Designing a minibinder for a Parvibaculum UPF0235 protein

The target is UPF0235 protein CMI59_09585 from Parvibaculum.

Target sequence: MRPPLPGDLPVRRAPDGVLVALKVTPKSGANRIEGLVGDGDGTRLRLRVTAAPEKGKANEAVMKLVAKAWGLPKSSLSIASGETAPLKMLLVRGDSAVLEEDIAAYIRGLS

Starting binder: QEEKKIEKYLKQMRFILRISNHLVENSEGINEDDIKELIAIQKRRFRKFLRMYRRSKLSSEVRQEIREAIIELIKLLRRFRRVLKRKERQ

Here is the predicted structure of the unmutated complex.
């Protein structure tokens, strides 16, 4: 039996890794990966960062938080879209099949 | 309840170990500073696991899971150190 929401997971393959759909809340009390949230057109992984939203500070905090939480080098991460918006796509470089499977399993374990 | 929180920690650590081992297999694209940072992070995790292992109030199942995670972390640290040594010679 498949999980009921494969199309609702915020992870999909890309040629050079995976894309993770994020909803980022800046100026929070802590840096934290929280869980899944709905967003009009799909599901996103909610992140909270203490950094301000301007001048790329939130983007740097996002990459730092994810790199630390997932044991990845920061150089494997980049913001593929939404550089100035709370709805962002994070590119995680690597083997796309392996990363998709592992990150999806991590996300399912959040709930 | 305490064991369930520890099990969640262990599940997260197993995910990190899986991801990190895949990275070390493709280490040509990882720069020296990233490897040093990853080693430092994993060393801090090793110390945390060692303290958890020394606590006597865990079930034998949880203690075994911690032991396995420690072994895998030591293996990962050795692999990262070998990669770092290769890059330092270049």
């Amino acid at each position: 039996m498949r999980p009921p929401l494969p199309g609702d997971l915020p992870v999909r393959r890309a040629p050079d890794g995976v894309l993770v759909a994020l909803k980022v809340t800046p100026k929070s009390g802590a840096n934290r990966i929280e869980g899944l949230v709905g967003d009009g057109d799909g599901t996103r992984l909610r992140l909270r960062v203490t950094a301000a939203p301007e001048k790329g500070k939130a983007n740097e905090a996002v990459m730092k938080l994810v790199a630390k939480a997932w044991g990845l080098p920061k150089s494997s991460l980049s913001i593929a879209s939404g550089e100035t918006a709370p709805l962002k796509m994070l590119l995680v470089r690597g083997d796309s099949a392996v990363l998709e499977e592992d990150i999806a399993a991590y996300i399912r374990g959040l709930s | 309840q305490e064991e369930k929180k520890i099990e969640k920690y262990l599940k997260q650590m197993r995910f990190i170990l899986r991801i990190s081992n895949h990275l070390v297999e493709n280490s040509e694209g990882i720069n020296e500073d990233d490897i040093k940072e990853l080693i430092a992070i994993q060393k801090r995790r090793f110390r945390k696991f060692l303290r958890m292992y020394r606590r006597s109030k865990l079930s034998s199942e949880v203690r075994q899971e911690i032991r396995e995670a420690i072994i895998e972390l030591i293996k990962l640290l050795r692999r990262f150190r070998r990669v770092l040594k290769r890059k330092e010679r270049q």

All structures and binding effects here are model predictions, and experiments might show something different.

1. Would F15E/I16M impair recognition of the target? Yes, recognition is predicted to suffer. In the binder's first helix, F15 rests against target W70, D102, I103 and Y106, while I16 touches target A69 and W70. The changed binder has no reliable placement on the target. A glutamate near hydrophobic rings and the acidic D102 is a plausible cause, though the methionine may contribute. The starting binder remains the working design.

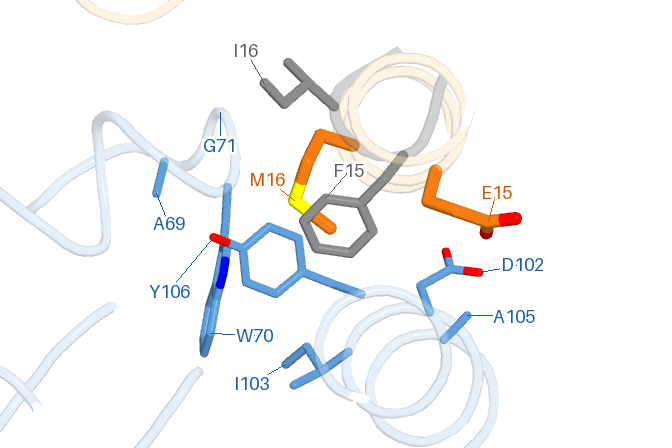
F15E/I16M near target W70, D102 and Y106, with old side chains in gray, new ones in orange and target residues in blue. Throughout, dashed lines are the polar contacts of just the one model drawn; the discussion ignores those that don't recur across predictions.

2. Is I16V a neutral change as far as binding goes? Yes, it is predicted to be neutral. Valine, one carbon shorter, keeps the contact with target W70 but lets go of target A69, which suggests that the latter matters little. The change is not kept.

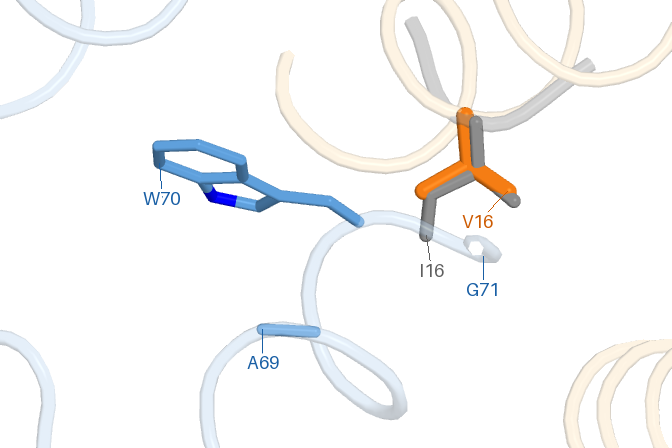
I16V beside target A69, W70 and G71.

3. How is F15Y/L38F expected to compare with the working design? Binding is likely impaired. F15 lies on the target patch around W70 and Y106, and L38, in the binder's second helix, meets target G71 and L72. Adding a hydroxyl to one and a ring in place of the other leaves the model unsure where the binder sits. Either could crowd the interface, and both are dropped.

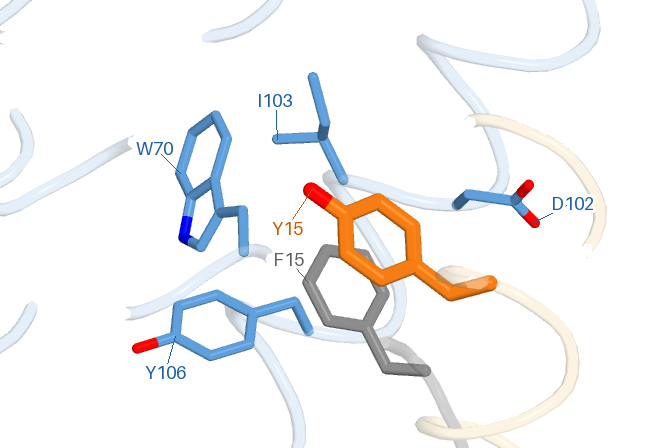
F15Y among target W70, D102, I103 and Y106.

4. If Q12M/R18H were the only difference from the working design, would binding remain the same? No, it is predicted to decrease. Binder Q12 has no consistent contact, but R18 forms a salt bridge with target D102. Histidine is shorter and mostly uncharged, so it is unlikely to keep that pairing. No dependable complex emerges, and the pair is discarded without showing which change is responsible.

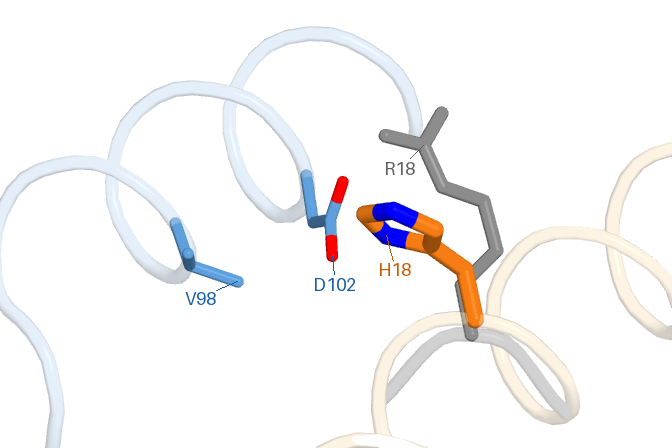
R18H near target V98 and D102.

5. Is R18N/I30M favourable or unfavourable for binding? The prediction is unfavourable. The changes replace the arginine that pairs with target D102 and the binder loop residue that leans on target P73. With both contacts altered, the binder finds no convincing position, and the blame cannot be assigned to either alone. The working design stays as it is.

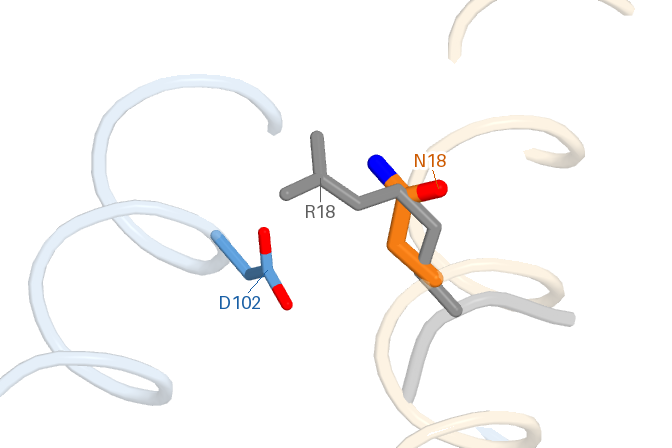
R18N beside target D102.

6. Would H22Y boost the binder's affinity? No, predicted affinity goes down. H22, on the first helix, packs against target V98, and with tyrosine the binding arrangement becomes uncertain. The longer ring may fit poorly there, so histidine stays.

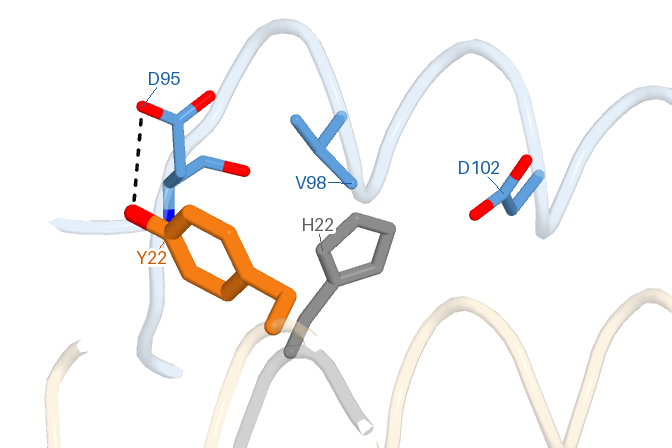
H22Y near target D95, V98 and D102.

7. Would I19G/R45D impair recognition? Yes, according to the model. Binder I19 packs against target L72 and D102, and R45, in the second helix, hydrogen-bonds to the backbone of target K68. Glycine removes a hydrophobic side chain and tends to loosen helices, while aspartate cannot donate arginine's hydrogen bond. Either loss could explain why no clear binding mode remains, and neither change is kept.

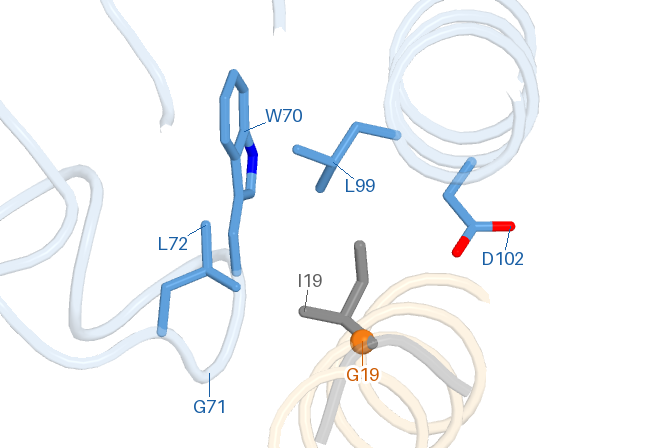
I19G facing target W70, L72, L99 and D102.

8. Is L38V neutral for binding? Yes, the computed outcome is about the same. Valine holds leucine's contacts with target G71 and L72 and adds P73, while binder L23 slips off that proline. This loop seems to accept a smaller aliphatic neighbour without rewarding it, and leucine stays.

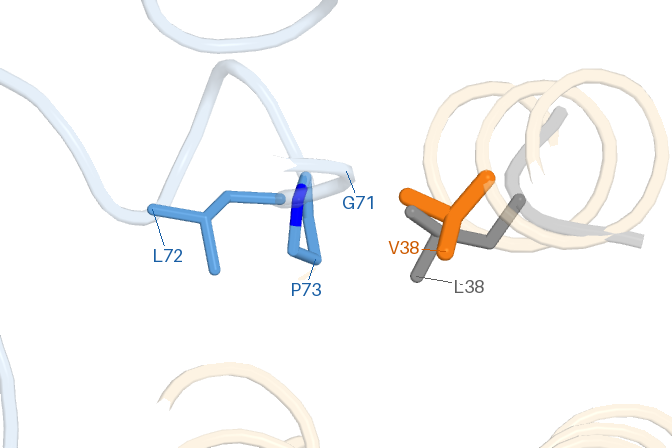
L38V against target G71, L72 and P73.

9. What is expected of Q64R/A69I relative to the working design? Binding is likely improved. Both positions are in the binder's third helix, and neither touches the target consistently before or after. Elsewhere, binder H22 gains a hydrogen bond to target D102, L38 trades target G71 for P73, and F15 loses target I103. An indirect effect on the binder's fold is possible, but the contacts do not explain the gain. This becomes the working design.

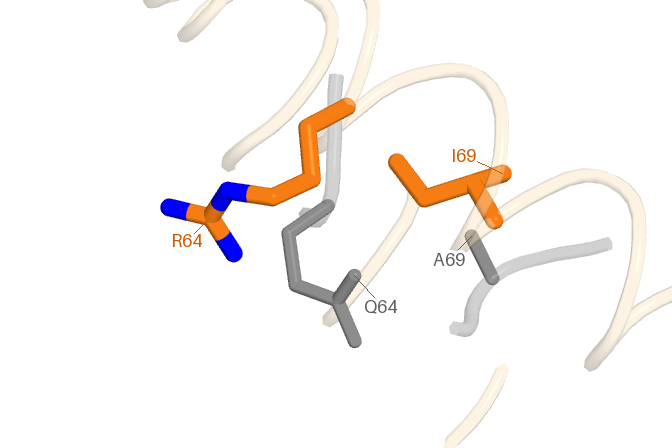
Q64R/A69I on the binder, with no target residue close enough to be drawn.

10. With L23T as the only difference, would binding remain the same? No, it is predicted to increase. Leucine, on the first helix, packs against target L72 and P73. Threonine keeps P73 and exchanges the L72 contact for a hydrogen bond to the backbone of target G71. Nearby, binder F15 leaves target W70 and gains A105, while I16 reaches target Y106. A small polar side chain appears to suit the loop's exposed backbone, and L23T is carried forward.

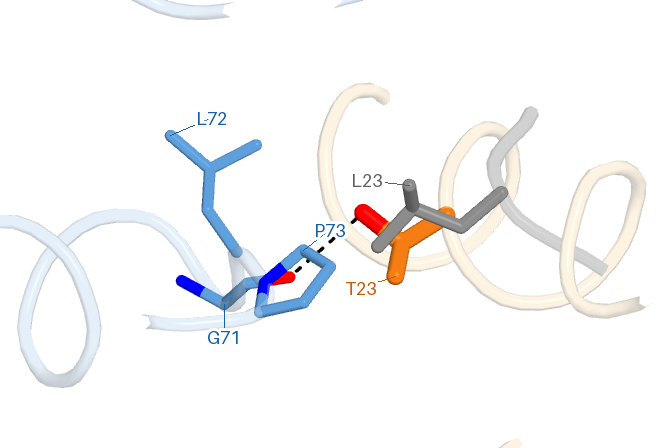
L23T beside target G71, L72 and P73.

11. Is F15A favourable or unfavourable? It is predicted to be favourable. Alanine touches target A105 and Y106 just as phenylalanine does, and binder K8 now reaches target G109 and S111, hydrogen-bonding to the latter's backbone. Removing the ring may let the first helix lie closer to the target. That would fit the poorer results of the designs with glutamate or tyrosine here, although each had a second change. F15A joins the working design.

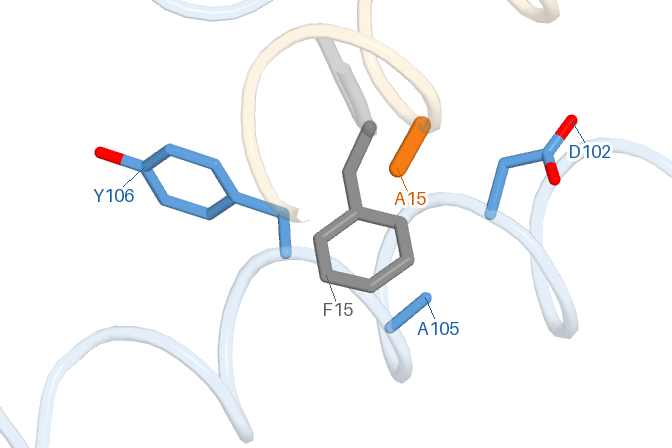
F15A near target D102, A105 and Y106.

12. Would K11L raise affinity? No, predicted affinity stays level. Neither lysine nor leucine at this first-helix position makes a lasting contact, so the added hydrophobic surface apparently has nothing to bury against. Binder K8 loses its touch on target G109 at no evident cost. The change is set aside.

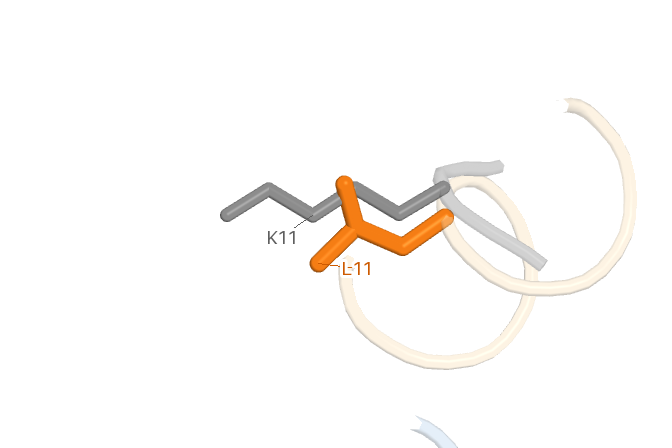
K11L on the binder, with no target residue near enough to be drawn.

13. Would I30V impair recognition? No, modelled recognition holds steady. Both side chains pack against target P73 from the binder's loop, so isoleucine's extra carbon seems dispensable. The working design keeps I30.

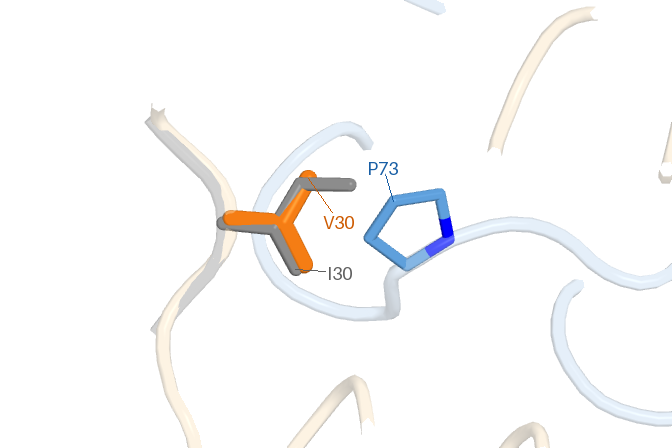
I30V against target P73.

14. Is R18N/S20N neutral for binding? No, it is predicted to be strongly beneficial. N18 replaces the salt bridge to target D102 with a hydrogen bond and still packs against it. Binder S20 only grazes target W70 and G71, whereas the longer N20 hydrogen-bonds to the backbone of both and packs on G71. Binder I19 also moves off target L72 and onto L99. R18N fares poorly alongside I30M in design 5, so its effect may depend on context, or S20N may supply the gain; neither is tested alone. Both are carried forward.

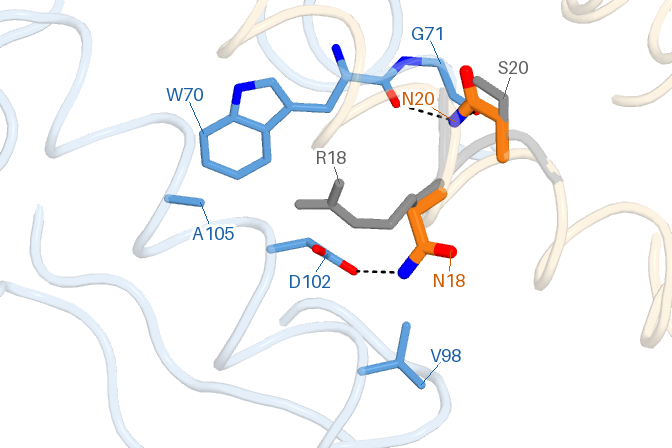
R18N/S20N near target W70, G71 and D102.

15. How is I16W expected to compare with the working design? Binding is likely much weaker. Isoleucine lies against target W70 and Y106. Tryptophan keeps W70 but swaps Y106 for G71, and binder A15 and N18 lose their hold on target D102. Since valine is tolerated here in design 2, the large ring probably pushes the helix out of position. I16 stays.

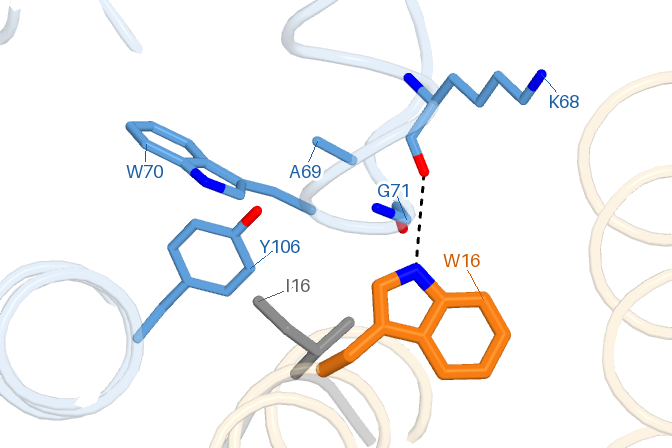
I16W among target A69, W70, G71 and Y106.

16. If only I19Y/R45K were changed, would binding remain the same? No, it is predicted to fall sharply. In the working design, I19 packs against target L99 and D102, and R45 hydrogen-bonds to the backbone of target A69. The changed binder cannot be placed reliably. Tyrosine may be too bulky, and lysine may not reproduce arginine's reach. As in design 7, the two positions change together, so their effects cannot be separated. Neither change is kept.

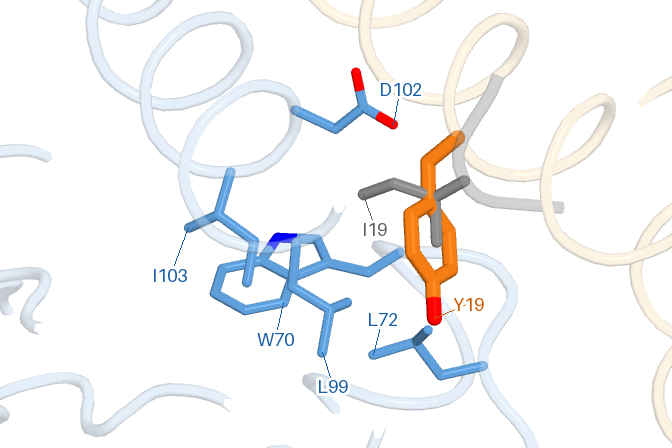
I19Y facing target W70, L72, L99, D102 and I103.

17. Is M13Q/A40E favourable or unfavourable? Neither, as it looks neutral in the prediction. These positions, in the binder's first and second helices, have no regular target contact with either the old or the new side chains. Binder N20 and I41 stop packing on target G71, with little apparent consequence. The pair is not adopted.

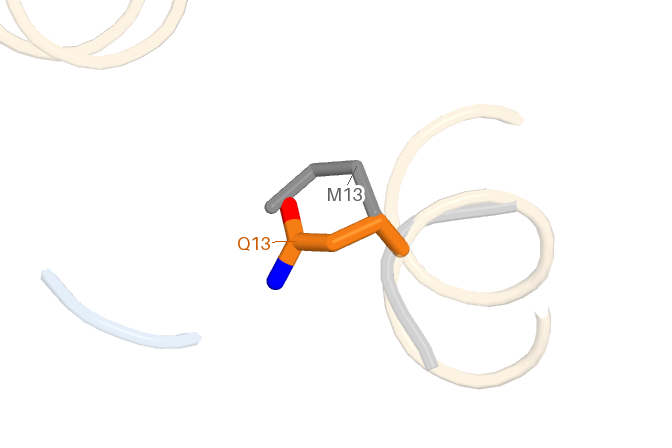
M13Q on the binder, with no target residue within drawing range.

The best design overall is design 14, which carries F15A/R18N/S20N/L23T/Q64R/A69I. It is predicted to bind far better than the starting binder, and its interface is modelled with confidence.

Final binder: QEEKKIEKYLKQMRAILNINNHTVENSEGINEDDIKELIAIQKRRFRKFLRMYRRSKLSSEVRREIREIIIELIKLLRRFRRVLKRKERQ

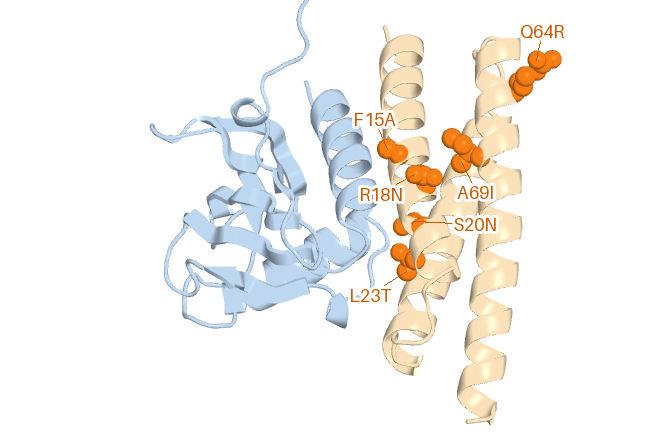
The final complex, with the target in pale blue, the binder in pale orange and the side chains that differ from the start as orange spheres.

Against this target, the predictions favor a first helix that presents compact side chains. That means alanine at binder position 15 against target D102 and A105, isoleucine or valine at 16 against target W70, and isoleucine at 19 against target L99 and D102. Histidine is preferred to tyrosine at 22, beside target V98. At one end of the helix, binder K8 and Q12 hydrogen-bond to the backbone of target S111 and Y106.

The predictions also favor short polar side chains where there are hydrogen-bonding partners: asparagines at binder 18 and 20, supported as a pair, for target D102 and the W70 and G71 backbone, and threonine at 23 beside the target's G71 to P73 loop. Modest aliphatic residues at binder 30 and 38 cover that loop. Binder D34, which is never varied, hydrogen-bonds to target K74 and S75, and R45 to the backbone of target A69.

The main thing to avoid is extra bulk at the interface, most clearly tryptophan at binder 16 and tyrosine at 22. Designs with glutamate or tyrosine at 15, phenylalanine at 38, or replacements of both I19 and R45 are also predicted to bind worse, though each of those results comes from a pair of changes.